Antibody Fv swaps against high-potential iron-sulfur protein

Target, high-potential iron-sulfur protein from an unclassified Rhizobacter: MDLDGNCTRRRFIRLVPAGAVLLAPLAPAKPKPAPPPDPSTYPHLDERDPHAKAVGYVEDATRVDRKAYPKFRAGSTCDNCALYRVAAQPWSECTLFPRKRVAAAGWCDAYVRRAAA

Starting Fv, numbered sequentially along each chain: VH: EVQLQESGPSLVKPSQTLSLTCSVTGDPVTSNFWSWIRKFPGNKLEYMGYIARKGGPLYHPSLKSRISITRDTSKNQYYLQLNSVTTEDTATYYCASFFSEVWGAGTTVTVSS VL: DIVLTQSPATLSVTPGDSVSLSCRASQSVGTFLHWYQQKSHESPRLLIKYASQRASGIPSRFSGSGSGTDFTLSINSVETEDFGMYFCQQLYYFPWTFGGGTKLEIK

All structures and binding outcomes here were predicted by computation, not measured.

1. Heavy L58F was predicted to stabilize the complex and became the incumbent. Both side chains in this CDR-H2 position lay against target H51, and the flat ring may have covered the histidine better. Light F32 lost contact with target R85, and light Y50 with target A82.

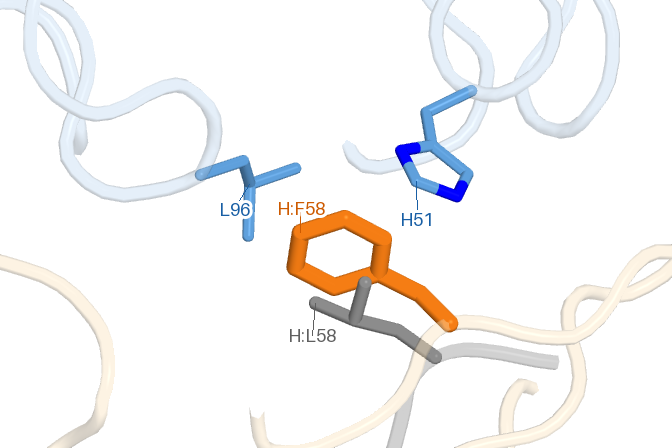
Heavy L58F near target H51 and L96, with the old side chain gray, the new one orange and target residues blue. Each close-up shows one of several predicted models, with close polar atoms joined by dashes; the text counts only contacts that most of the models share.

2. Heavy R53K + heavy F98Y + light F32Y was predicted to destabilize the complex greatly. Heavy R53 had formed a salt bridge and a backbone hydrogen bond with target D109. Heavy F98 had touched target L96 and A110, and light F32 target A82, L83 and T95. The candidate could not be placed reliably, and no single swap could be blamed.

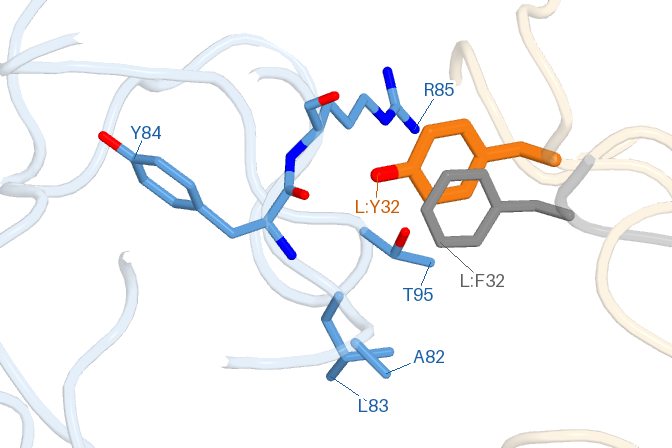
Light F32Y beside target A82, L83, R85 and T95.

3. Heavy A52L + heavy F99V + light F94W also gave a large predicted destabilization. Heavy A52 had grazed target A54, and light F94 target T95 and P98, while heavy F99 had rested on target L83 and V112. Crowding by the larger residues or lost coverage by valine were possible causes, but the binding geometry was uncertain.

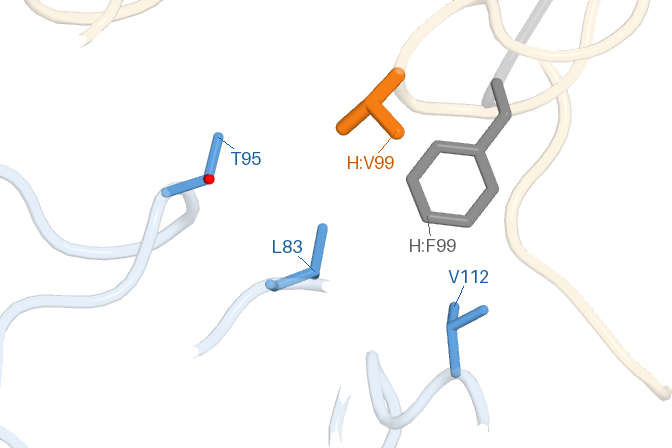
Heavy F99V with target L83, T95 and V112.

4. Light Y92E was predicted to destabilize the complex severely. This CDR-L3 tyrosine had lain against target R85 and hydrogen-bonded to it through its backbone. Glutamate might have paired with the arginine, yet no dependable pose emerged, suggesting that the ring mattered more than an opposite charge.

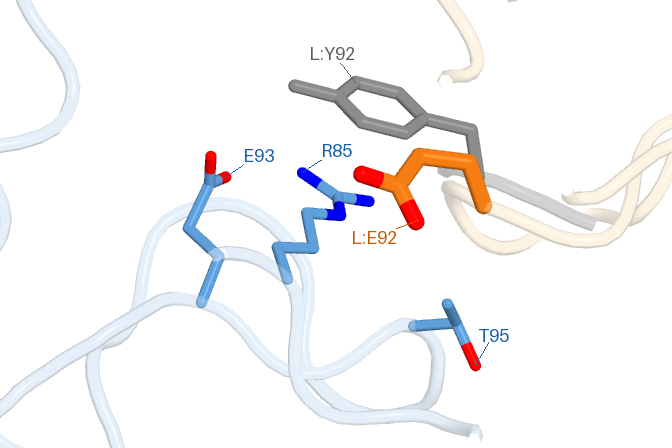
Light Y92E, overlaid on the earlier design's pose, near target R85, E93 and T95.

5. Heavy R53Q destabilized the modelled complex and left its arrangement unclear. Neutral glutamine could not keep the CDR-H2 salt bridge to target D109. That pairing apparently outweighed any repulsion between the arginine and nearby target K71.

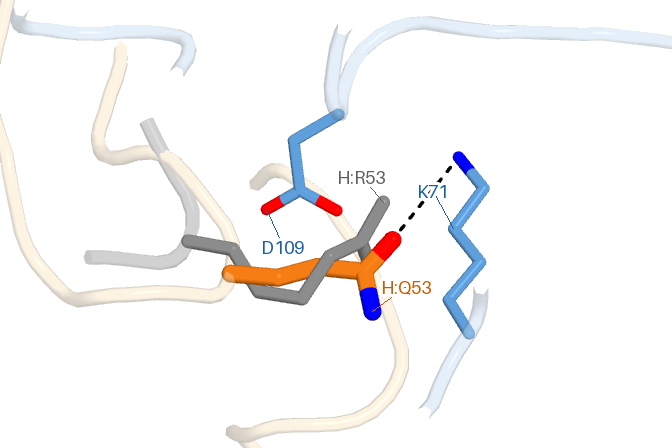
Heavy R53Q near target K71 and D109.

6. For heavy R53Y + heavy F99I + light Y92F, the prediction was a much less stable complex. The swaps altered the partners of target D109, L83 and V112, and R85, respectively. Losing the salt bridge probably contributed, but without a trustworthy pose the effects could not be separated.

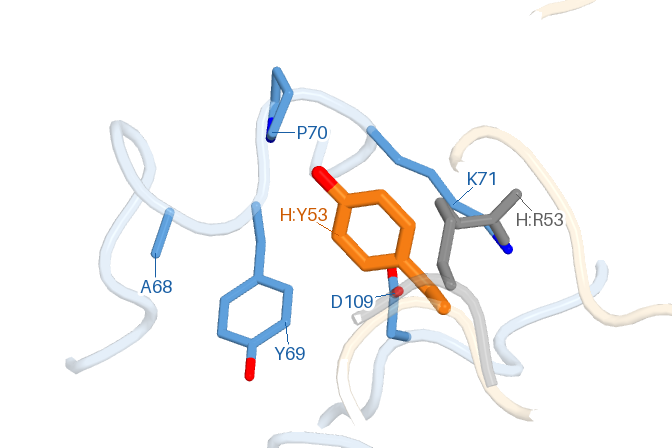
Heavy R53Y among target A68, Y69, K71 and D109.

7. Heavy F58Y left predicted stability about unchanged, so phenylalanine stayed. Either ring sat against target H51, and the added hydroxyl found no hydrogen-bond partner on the target.

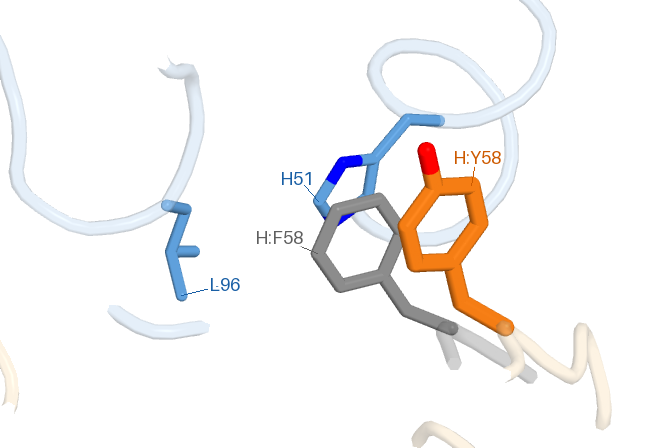
Heavy F58Y with target H51 and L96.

8. Heavy R53P was predicted to destabilize the complex. Proline still touched target D109 but made neither the salt bridge nor the hydrogen bond, and neighboring heavy K54 lost its bond to the backbone of target A68. Contact alone seemed insufficient here.

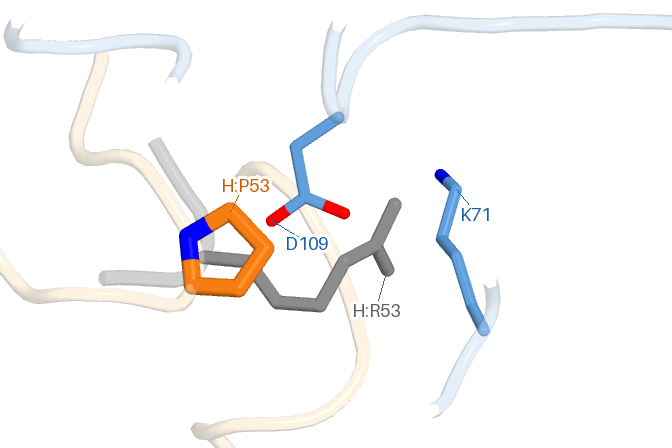
Heavy R53P beside target K71 and D109.

9. Heavy P57A + light Y93D + light W96F destabilized the predicted complex by a wide margin. Heavy P57 had made no lasting contact, whereas light Y93 had leaned on target R85 and P98, and light W96 on target L96. Reduced packing or an altered loop shape could have been responsible, but the candidate's placement was too uncertain to tell.

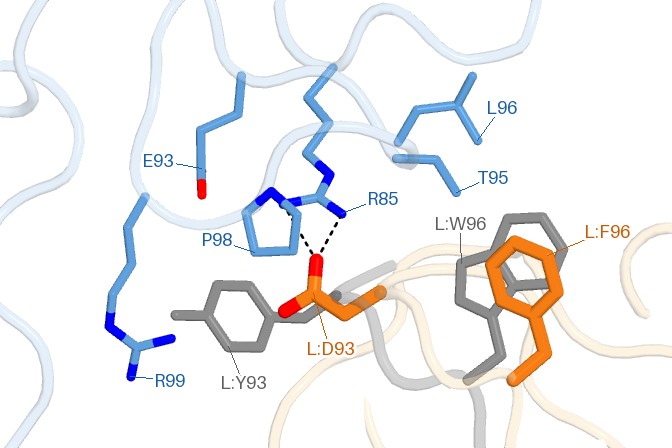
Light Y93D + light W96F near target R85, T95, L96 and P98.

10. Heavy F99L was predicted to stabilize the complex and was carried forward. In CDR-H3, leucine kept the contact with target L83 but gave up target V112. Light F32 regained target R85 and light Y50 regained target A82, so the smaller side chain may have let the light chain settle closer.

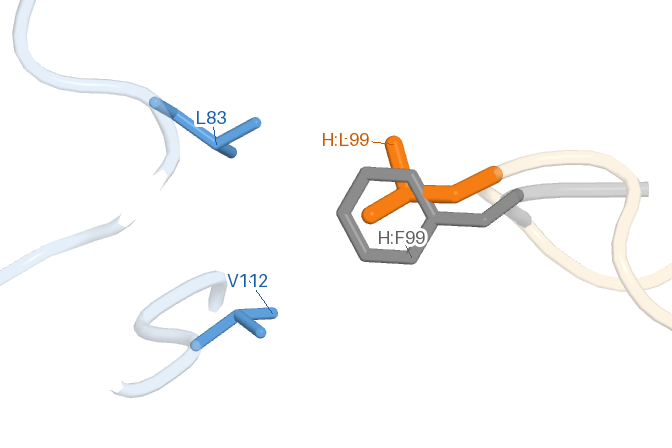
Heavy F99L with target L83 and V112.

11. Light Y93D made little difference to predicted stability and was not kept. Tyrosine had touched target P98 and R99, with a hydrogen bond to the latter. Aspartate instead formed a salt bridge with target R85 while sitting close to the like charge of target E93, and these gains and losses may have cancelled. This swap alone was therefore an unlikely explanation for candidate 9, although the incumbent had since changed.

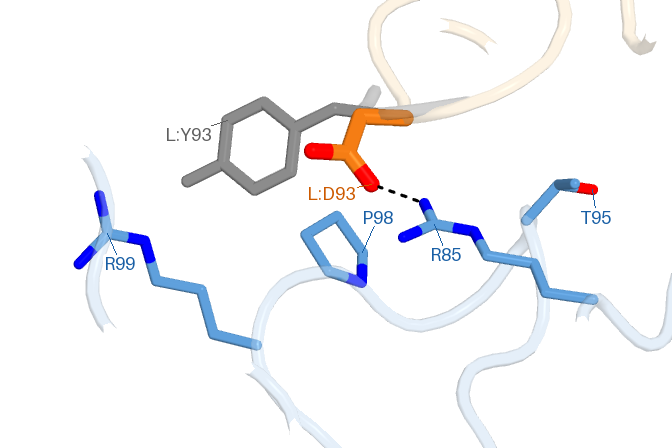
Light Y93D near target R85, P98 and R99.

12. Light Y92F was about neutral in the prediction, and tyrosine remained. Phenylalanine lost the side-chain hydrogen bond to target R85 but preserved the packing and the backbone bond. Set beside the glutamate result, this pointed to the ring as the useful part.

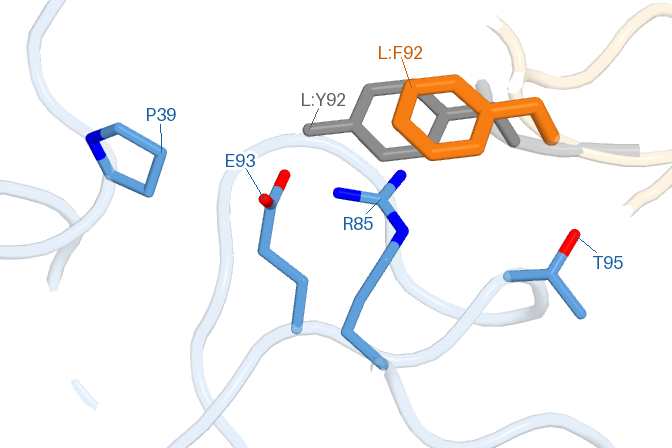
Light Y92F with target P39, R85, E93 and T95.

13. Heavy L99I was predicted to destabilize the complex. Leucine had reached target L83, while isoleucine held no consistent contact with the target. Branching next to the backbone probably suited this site poorly, which would also fit the valine and isoleucine in candidates 3 and 6.

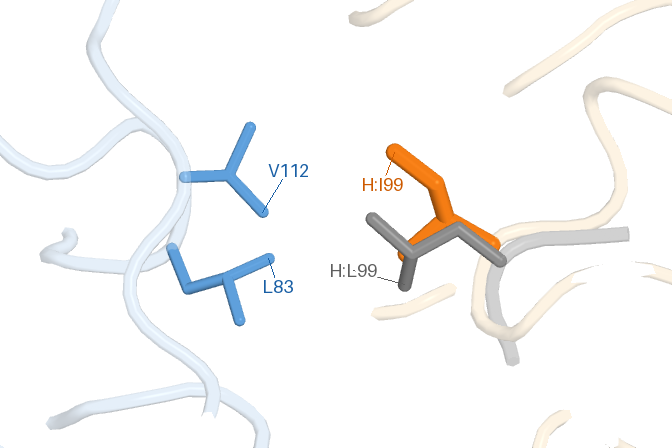
Heavy L99I near target L83 and V112.

14. Light P95S stabilized the modelled complex, giving a new incumbent. Neither residue touched the target steadily, so contacts did not explain the gain. Removing proline's constraint may have let CDR-L3 adjust.

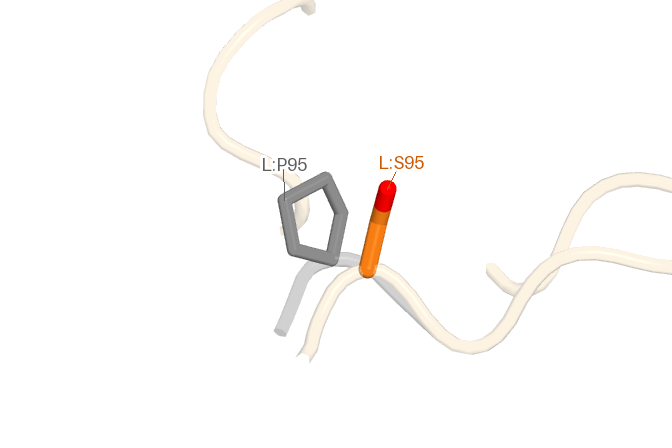
Light P95S, with no target residue close enough to draw.

15. With heavy F58R, predicted stability stayed roughly level, and phenylalanine was retained. Arginine still lay against target H51 and added a hydrogen bond to the backbone of target L96, but heavy Y50 lost its bond to target H51. Arginine's flat guanidinium group may have stood in for a ring.

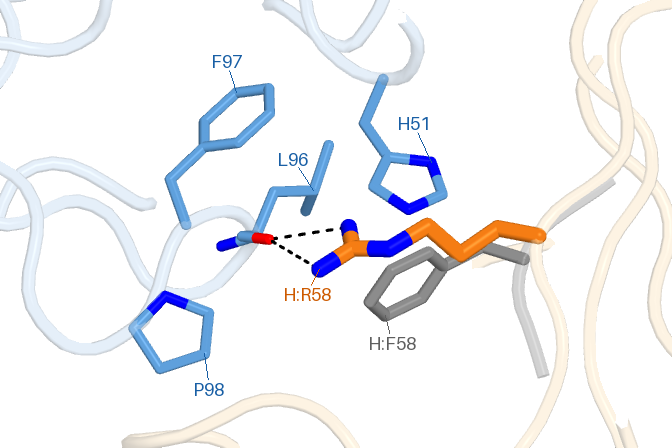
Heavy F58R among target H51, L96, F97 and P98.

16. Heavy S31G + light F32L + light F94I was predicted to stabilize the complex, and all three swaps were kept. Heavy G31 brushed target K71, where serine had made no regular contact. Light L32 only skimmed target A82, L83 and R85, whereas phenylalanine had pressed on target L83, R85 and T95. Light I94 kept the contact with target P98, added target L96 and formed a backbone-to-backbone hydrogen bond with target T95. Light L91, Y92 and W96 also gained hydrogen bonds to that threonine, while heavy L99 lost target L83. Closer pairing of CDR-L3 with the target loop plausibly drove the gain, though no swap was isolated.

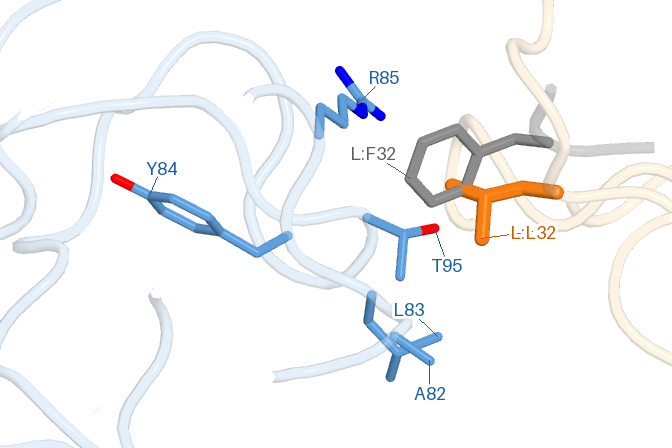
Light F32L beside target A82, L83, R85 and T95.

17. Light L32F + light I94P + light W96F was predicted neither to stabilize nor to destabilize the complex appreciably, and the incumbent stood. Light F32 restored packing on target L83 and R85. Light P94, lacking an amide hydrogen, lost the backbone bond to target T95 and kept only target P98. Light F96 touched target T95 without tryptophan's hydrogen bond or its contact with target L96, and light Y92 lost its bond to the threonine too. The recovered packing may have offset these losses.

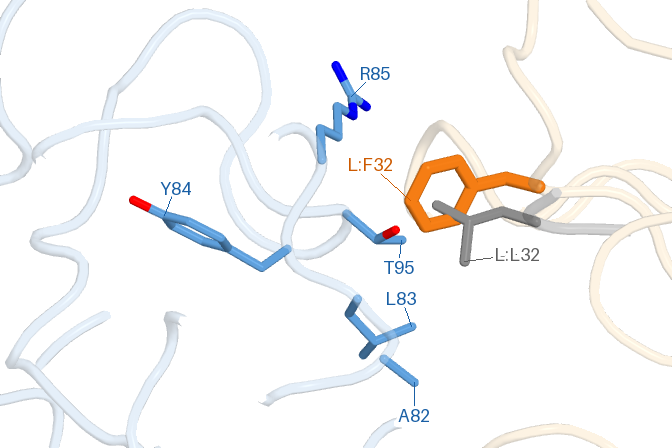
Light L32F with target A82, L83, R85 and T95.

18. Heavy A52N + light L91K + light Y93M was predicted to stabilize the complex and became the incumbent. Heavy N52 hydrogen-bonded to the backbone of target A54, which alanine had only grazed. Light K91 kept leucine's backbone bond to target T95, and light M93 lay on target P98 where tyrosine had lain on target R85. Heavy L99 reached target V112, and light S28 bonded to target R85. Light Y92 gained contact with target E93 but lost its backbone bond to target R85. The credit could not be divided among the swaps.

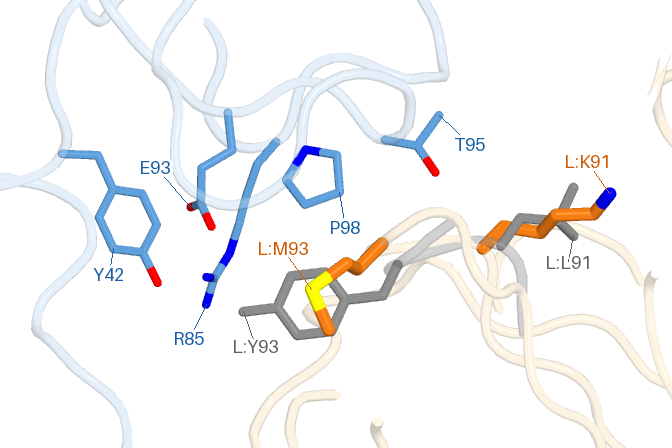
Light Y93M + light L91K near target Y42, R85, E93, T95 and P98.

Candidate 18 was the best overall, with a confidently modelled interface and far greater predicted stability than the start. It carried heavy S31G + A52N + L58F + F99L and light F32L + L91K + Y93M + F94I + P95S.

Final Fv: VH: EVQLQESGPSLVKPSQTLSLTCSVTGDPVTGNFWSWIRKFPGNKLEYMGYINRKGGPFYHPSLKSRISITRDTSKNQYYLQLNSVTTEDTATYYCASFLSEVWGAGTTVTVSS VL: DIVLTQSPATLSVTPGDSVSLSCRASQSVGTLLHWYQQKSHESPRLLIKYASQRASGIPSRFSGSGSGTDFTLSINSVETEDFGMYFCQQKYMISWTFGGGTKLEIK

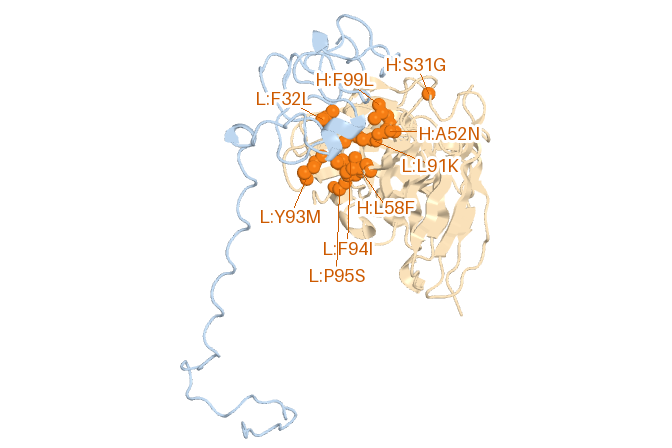
The final complex, with the target pale blue, the binder pale orange and side chains differing from the start as orange spheres.

The predictions favored arginine at heavy 53 to pair with target D109, and an aromatic ring at light 92 against target R85. They preferred a broad, flat group at heavy 58 against target H51, and leucine at heavy 99 near target L83 and V112. Unvaried heavy F33 covered target V55, D109 and A110, and heavy Y50 bonded to target H51.

The best modelled designs also hydrogen-bonded CDR-L3 to target T95 and placed hydrophobic side chains on target L96 and P98, with serine favored over proline at light 95. Light I94 and heavy N52 fitted well but improved the predictions only alongside other swaps. The changes to avoid, on these predictions, were replacing heavy R53, putting glutamate at light 92 and using a beta-branched residue at heavy 99.